Mutating a nanobody against the ParE protein of Aminicella lysinilytica

The starting design was a nanobody that laid its three binding loops across the plasmid stabilization system protein ParE from Aminicella lysinilytica. All structures and changes in binding described here came from computation, not experiment.

Target sequence: MGKCSISFASPAKDDIMQIRTYISNVLKNKKAARDTIDIIERAVMSLSEMPERGRKVLDEDIDAQGIRFIIAGNFVIFFRIDAESIIIIRILHNKRNWRELLQGDSKQVKE

Starting nanobody: DVQLVESGGGLVQAGGSLGLSCAASGTLGLFYTMGWYRQAPGKQREMVATSTFGGSINYADSAKGRFTISRDNAKNTVYLQMNSLKPEDTAVYYCNYKSNRRYDGGGDYWGQGTQVTVSS

Computed backbone of the complex, before any changes:
Amino acid sequence: MGKCSISFASPAKDDIMQIRTYISNVLKNKKAARDTIDIIERAVMSLSEMPERGRKVLDEDIDAQGIRFIIAGNFVIFFRIDAESIIIIRILHNKRNWRELLQGDSKQVKE
Amino acid sequence: DVQLVESGGGLVQAGGSLGLSCAASGTLGLFYTMGWYRQAPGKQREMVATSTFGGSINYADSAKGRFTISRDNAKNTVYLQMNSLKPEDTAVYYCNYKSNRRYDGGGDYWGQGTQVTVSS
Repeated sequence: MGKCSISFASPAKDDIMQIRTYISNVLKNKKAARDTIDIIERAVMSLSEMPERGRKVLDEDIDAQGIRFIIAGNFVIFFRIDAESIIIIRILHNKRNWRELLQGDSKQVKE
Repeated sequence: DVQLVESGGGLVQAGGSLGLSCAASGTLGLFYTMGWYRQAPGKQREMVATSTFGGSINYADSAKGRFTISRDNAKNTVYLQMNSLKPEDTAVYYCNYKSNRRYDGGGDYWGQGTQVTVSS
């Protein structure tokens, strides 16, 4: 069974570093930081087997870019499928204004 | 294609301290584990300390309480502070990078090693 490769856009790398740092250093909870990172990594790795299970974003500009998402605990993982690769675009808390963040990033990526 | 460069080895008297560093470069992933292994003459290479991206740290029994691994994710660099060194710590110390092969930078990569010699 073939599996897709996984790469991370720079904003996604920044997102997860901020998540880890915030929980570990600001909230002073290293165990929760490790647990959260584990949940996110497992969700990301699950895409390698069946990336089409991600849901489409119901926003015309975002959908036109092929952006899909899956849920990982309190976080939403946004990604694209590019041939045999999965590109993780953002990893954002589900209560943030992710539509605004994705539209800003999408305009920057288009340029 | 990950490259690892160790530094900080040398000769030190028993009871002394040394700090090792290892910088990773090339096509690096995100979810990778870095660590230090060592190999004394005539012995098998053994784990000394590892640090996952999420912050999980593991030490060999021989290192606990004396060695501290730390990691600077921004510089893709891992450090090993070795205190209270003993002659039996004498070995070549190797930096290691491990990541799932599905990720960018996936694989198992090793540095060339740095010699640590602890005299009595």

Residues are numbered sequentially along each chain, not by an antibody scheme. In CDR1, Leu30 and Phe31 rested against the target's Phe8 and Ile16, with Phe31 also reaching Ile37 and Glu41. Phe53 of CDR2 lay among the target's helical residues Ile16, Met17, Arg20 and Ile37. CDR3 ran beside a target strand, where the binder's Arg102 and Asp104 formed backbone hydrogen bonds with Ile6, while its Tyr103 covered Ile6, Phe8 and Met45 and hydrogen-bonded to Glu41. Each design below was made from, and compared with, the best so far, called the incumbent.

1. Gly54 to Leu with Gly55 to Arg, in CDR2, was expected to hurt binding badly. The glycines had only brushed the target around Arg20 and Arg34, and the variant could not be placed reliably. Added bulk, or positive charge near those arginines, may have been responsible.

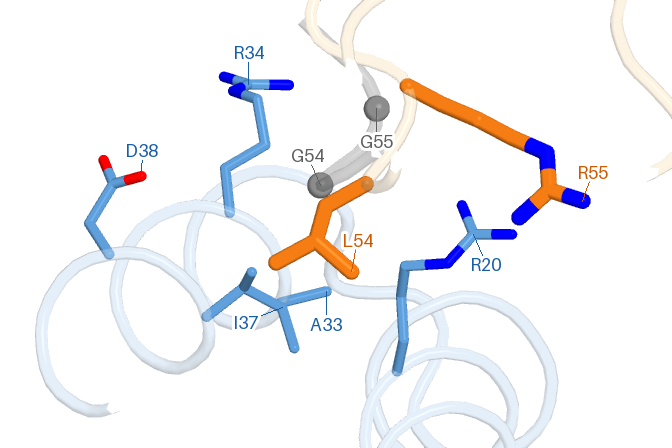
Gly54 to Leu and Gly55 to Arg, laid onto the earlier pose near Arg20, Arg34 and Ile37, with old side chains gray, new ones orange and target residues blue. These views use one predicted model apiece and draw its polar contacts as dashes; a bond that most other predictions lack is treated as absent in the text.

2. Phe31 to Ile and Arg102 to Asn were together expected to hurt greatly. Phe31 had bridged the target's strand and helices, and Arg102 had leaned on the target's Lys3 and Met45. No dependable pose emerged, perhaps because the smaller replacements could not reach as far.

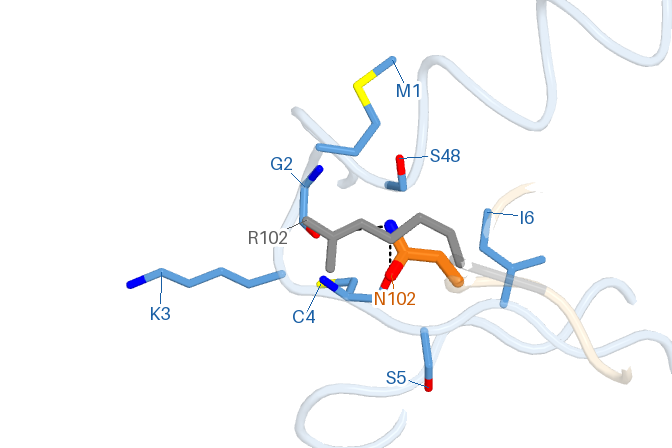
Arg102 to Asn, with target residues including Lys3, Ser5 and Ile6.

3. Arg102 to Lys plus Tyr103 to Phe, both in CDR3, was expected to hurt severely. Although conservative, the pair removed the hydroxyl that had bonded to the target's Glu41 and altered the side chain that had bonded to the backbone of its Lys3. The binding position became uncertain.

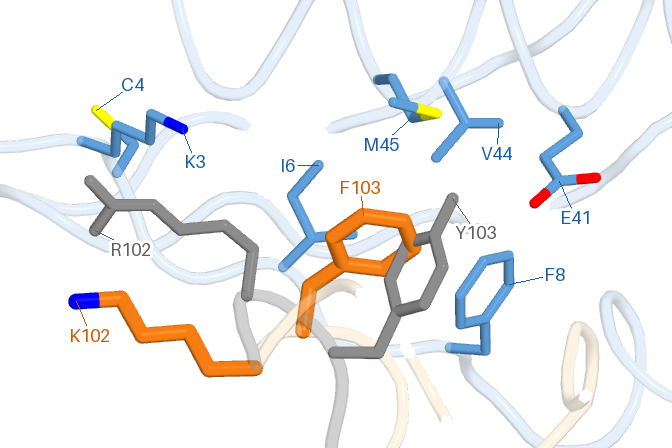
Arg102 to Lys and Tyr103 to Phe, near the target's Lys3, Phe8, Glu41 and Met45.

4. Leu28 to Ile came with Phe31 to Lys in CDR1, and the pair was expected to do great harm. Leu28 had merely grazed the target's Lys13, whereas Phe31 had occupied a largely hydrophobic patch. Putting a charge there plausibly explained why no convincing complex formed.

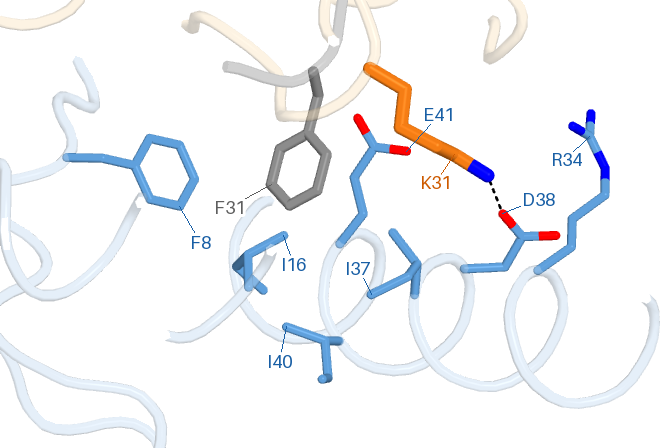
Phe31 to Lys, beside the target's Phe8, Ile16, Ile37 and Glu41.

5. Gly54 to Asn with Asp104 to Arg was expected to help, and this design became the incumbent. Where glycine had hardly made contact, Asn54 settled against the target's Arg34 and Ile37 and hydrogen-bonded to Asp38. Arg104 kept the backbone bond to Ile6 and the contact with Ser7. The new CDR2 contacts offered a likely explanation, but neither mutation was tested alone.

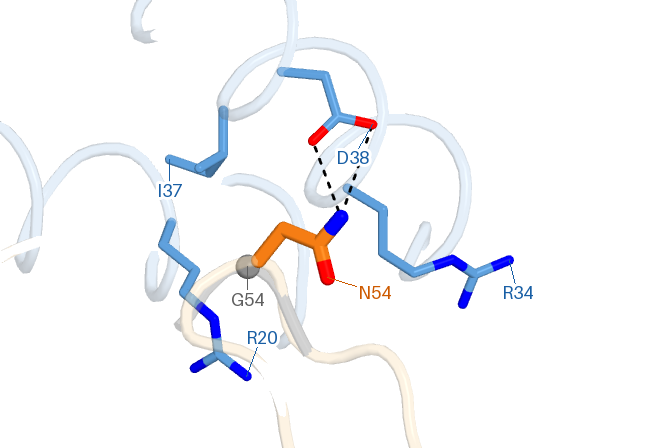
Gly54 to Asn, with the target's Arg20, Arg34, Ile37 and Asp38.

6. On its own, Tyr103 to Lys was expected to hurt heavily. The ring had covered the target's Ile6, Phe8 and Met45, and with lysine the nanobody found no trustworthy placement. A charged side chain apparently suited this nonpolar surface poorly, even with Glu41 nearby.

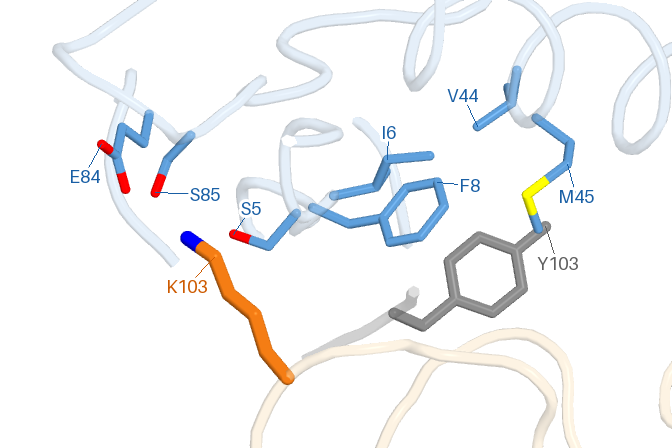
Tyr103 to Lys, laid onto the earlier pose near the target's Ile6, Phe8 and Met45.

7. Phe31 to Val combined with Gly55 to Lys was expected to hurt sharply, and the pose could not be established. Valine may have been too small to span the target's Phe8, Ile16 and Ile37. Lysine also put a positive charge where Gly55 had skimmed the target's Arg34.

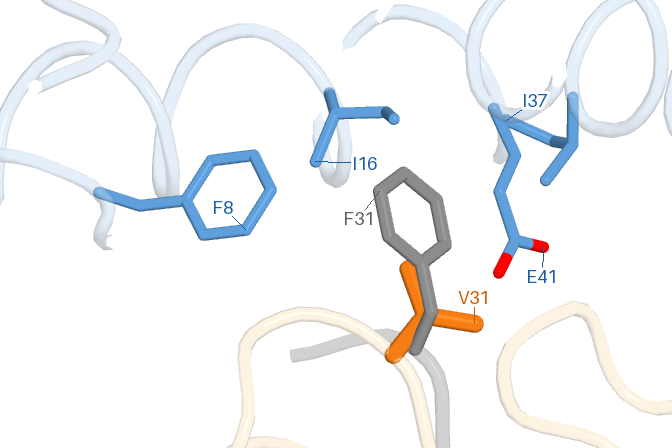
Phe31 to Val, laid onto the earlier pose beside the target's Phe8, Ile16, Ile37 and Glu41.

8. Tyr103 to Arg, another single mutation, was expected to hurt a great deal. The nanobody shifted to a different pose, in which Arg103 formed a salt bridge with the target's Asp38 but pressed against the like-charged Arg42. The salt bridge seemingly could not repay the lost contacts with Ile6, Phe8 and Met45.

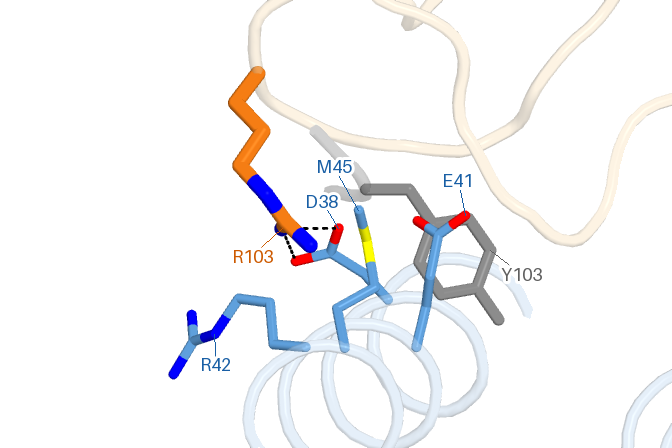
Tyr103 to Arg, with the old binder laid onto the new pose near the target's Asp38, Glu41, Arg42 and Met45.

9. Phe53 to Met and Asn54 to Asp were expected to hurt. Met53 touched the target's Met17 but gave up Ile16, Ile37 and the backbone hydrogen bond to Arg20. Asp54 stayed against Arg34 and Ile37, but its negative charge now faced Asp38 in place of a hydrogen bond. The binder's framework residue Asn73 gained contact with Met17, apparently too little to compensate.

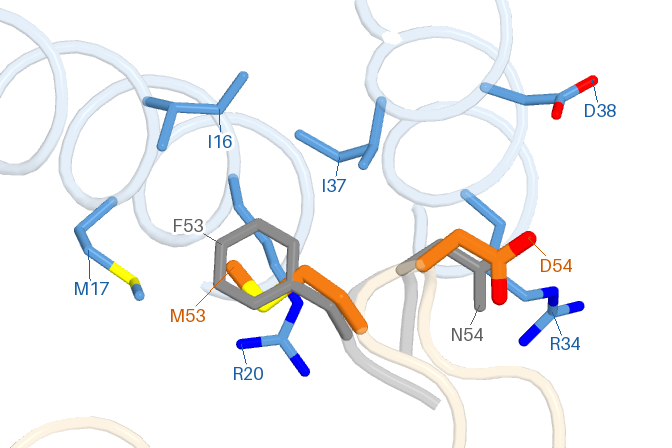
Phe53 to Met and Asn54 to Asp, among the target's Ile16, Met17, Arg20, Ile37 and Asp38.

10. Arg104 to Lys was expected to make little difference, so arginine stayed. Lysine preserved both the backbone bond to the target's Ile6 and the contact with Ser7, as aspartate and arginine had. This position seemed to bind largely through its main chain.

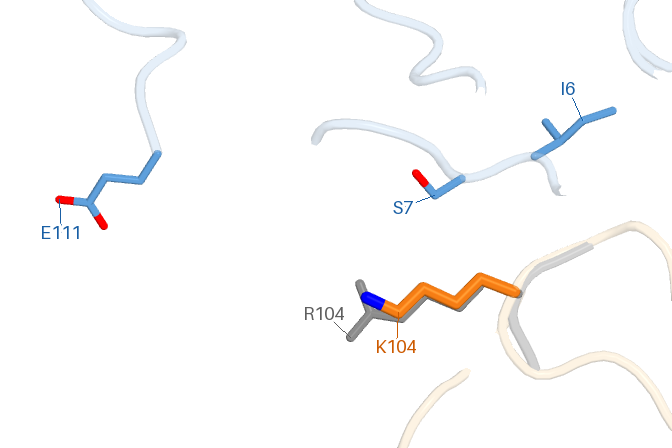
Arg104 to Lys, with the target's Ile6, Ser7 and Glu111.

11. Gly29 to Ala, in CDR1, was expected to help and was carried forward. Neither residue touched the target consistently, so contacts did not explain the gain. Alanine, being less flexible, may have steadied the loop carrying Leu30 and Phe31.

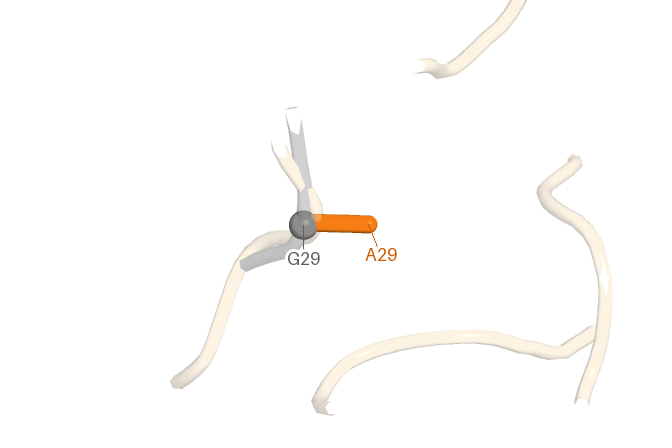
Gly29 to Ala, with no target residue close enough to be drawn.

12. Leu30 to Ile with Thr52 to Ser was expected to help, giving a new incumbent. Ile30 kept the target's Phe8 and Ile16 and traded Lys13 for Met17, while position 52 in CDR2 had no lasting contact before or after. The branched side chain may have fitted the hydrophobic patch better, though serine's share was unknown.

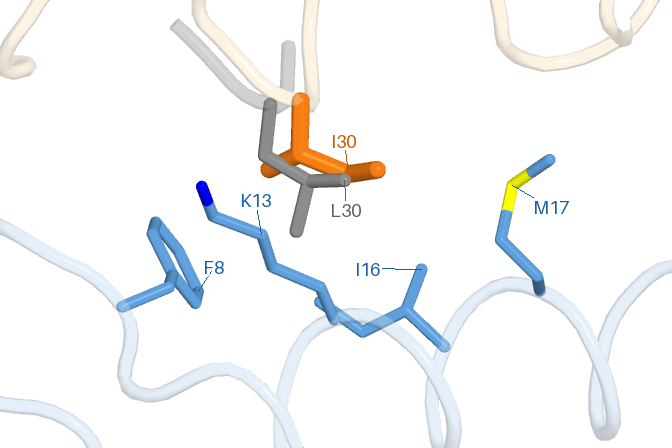
Leu30 to Ile, against the target's Phe8, Lys13, Ile16 and Met17.

13. Leu28 to Ile and Tyr32 to Asn were expected to help, and both were kept. Ile28 just reached the target's Lys13 and position 32 stayed clear of the interface, so contacts explained little. The presence of Ile28 here suggested that Lys31 had been the greater problem in design 4.

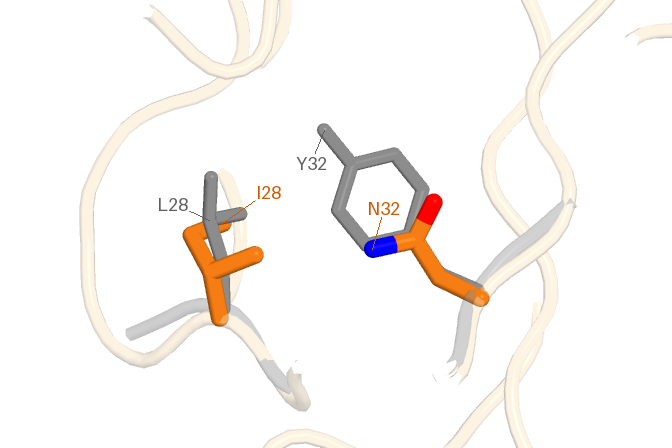
Leu28 to Ile and Tyr32 to Asn, with no target residue near enough to show.

14. Phe53 to Trp with Gly55 to Ala was expected to hurt substantially. Trp53 retained the target's Ile37 and the backbone bond to Arg20 but lost Ile16 and Met17, as if the larger ring did not fit. Ala55, like glycine, only skimmed Arg20 and Arg34, though it might have strained the loop.

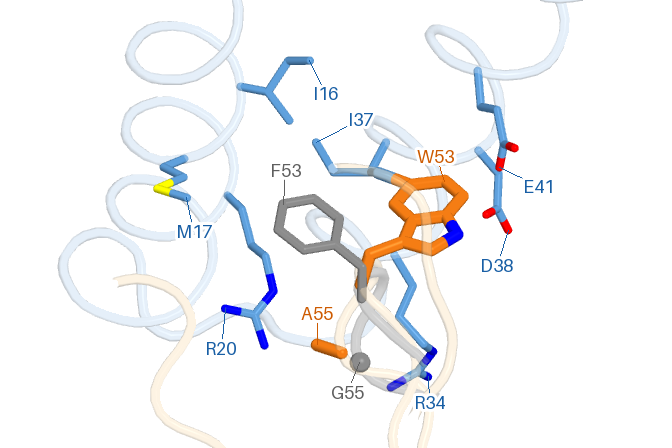
Phe53 to Trp and Gly55 to Ala, near the target's Ile16, Met17, Arg20, Arg34 and Ile37.

15. Ser56 to Thr, in CDR2, was expected neither to help nor to hurt appreciably and was not kept. Both residues made only glancing contact with the target's Arg34, leaving the extra methyl group little to do.

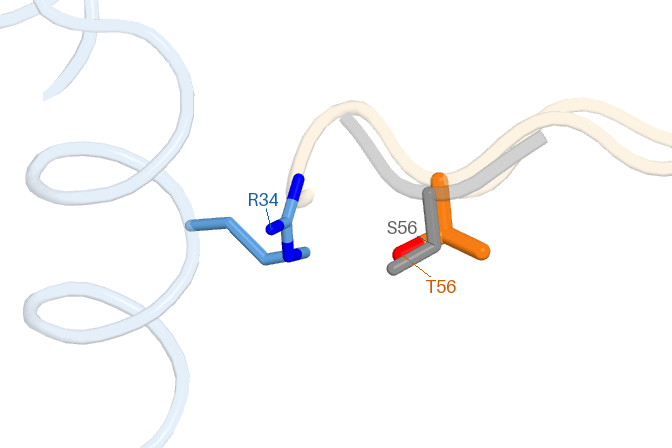
Ser56 to Thr, beside the target's Arg34.

16. Asn54 to Arg together with Tyr103 to Phe was expected to hurt. Arg54 formed a salt bridge with the target's Asp38 and kept Ile37, but lost Arg34. Phe103 still covered Ile6, Phe8 and Met45 but no longer engaged Glu41. Either loss could have outweighed the new salt bridge.

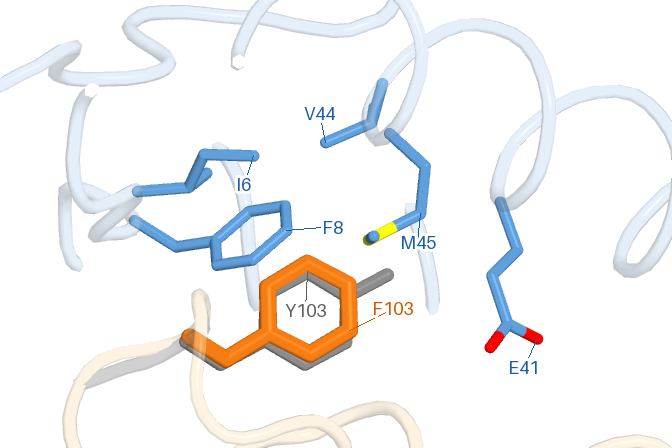
Tyr103 to Phe, with the target's Ile6, Phe8, Glu41 and Met45.

17. Phe31 to Pro with Asn54 to Ser was expected to hurt markedly, and no credible pose remained. Proline removed the ring lying against the target's Phe8, Ile16 and Ile37 and may have distorted CDR1. Serine may also have been too short to reach Asp38.

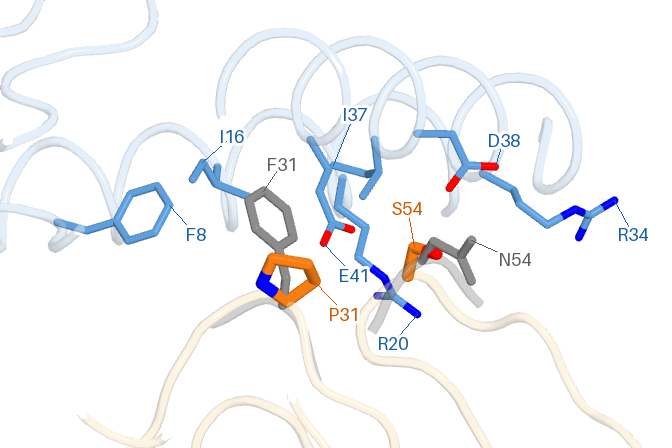
Phe31 to Pro and Asn54 to Ser, laid onto the earlier pose near the target's Phe8, Ile16, Ile37 and Asp38.

18. Phe53 to Leu and Tyr103 to Ile were expected to leave binding about the same, and the incumbent stood. Leu53 only lightly touched the target's Ile16, Met17, Arg20 and Ile37, while Ile103 kept Phe8 and Met45 but lost Ile6 and Glu41. The thinner contacts did not explain the outcome, which suggested that neither ring, nor the bond to Glu41, was indispensable.

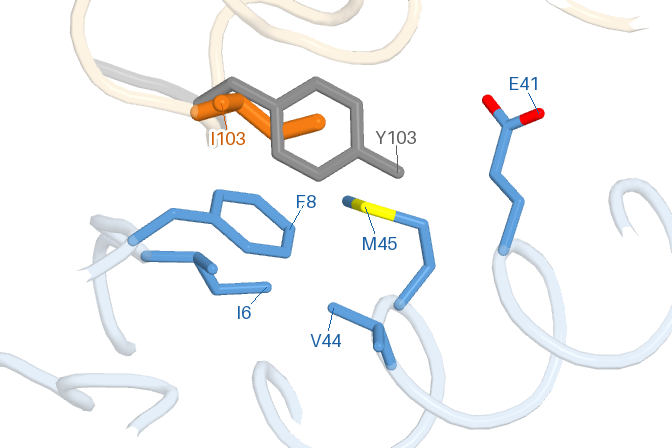
Tyr103 to Ile, near the target's Ile6, Phe8, Glu41 and Met45.

Design 13 was the best overall, with a confidently modelled interface and much better predicted binding than the start. It carried Leu28 to Ile, Gly29 to Ala, Leu30 to Ile, Tyr32 to Asn, Thr52 to Ser, Gly54 to Asn and Asp104 to Arg.

Final nanobody: DVQLVESGGGLVQAGGSLGLSCAASGTIAIFNTMGWYRQAPGKQREMVATSSFNGSINYADSAKGRFTISRDNAKNTVYLQMNSLKPEDTAVYYCNYKSNRRYRGGGDYWGQGTQVTVSS

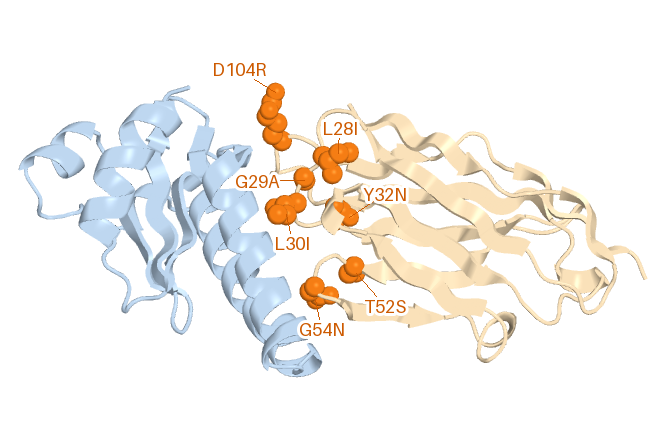
The whole final complex, with the target pale blue, the binder pale orange and side chains that differ from the start as orange spheres.

The predictions favored hydrophobic cover for the target's Phe8, Ile16, Met17, Ile37 and Met45, supplied by the binder's Ile30, Phe31, Phe53 and Tyr103. Leucine at 53 and isoleucine at 103 were tolerated as a pair. At the polar edge, the predictions favored neutral Asn54 bonding to the target's Asp38, and along the strand, backbone bonds from the binder's Arg102 and a basic residue at 104 to the target's Ile6.

The clearest thing to avoid was a positive charge at binder position 103. Every design that replaced Phe31, Gly55 or Arg102 also fared far worse, and those with methionine or tryptophan at 53 or a charge at 54 lost ground, although all of these changes came in pairs. Small CDR1 adjustments outside the main contacts were worth exploring, even where the predicted gain had no visible cause.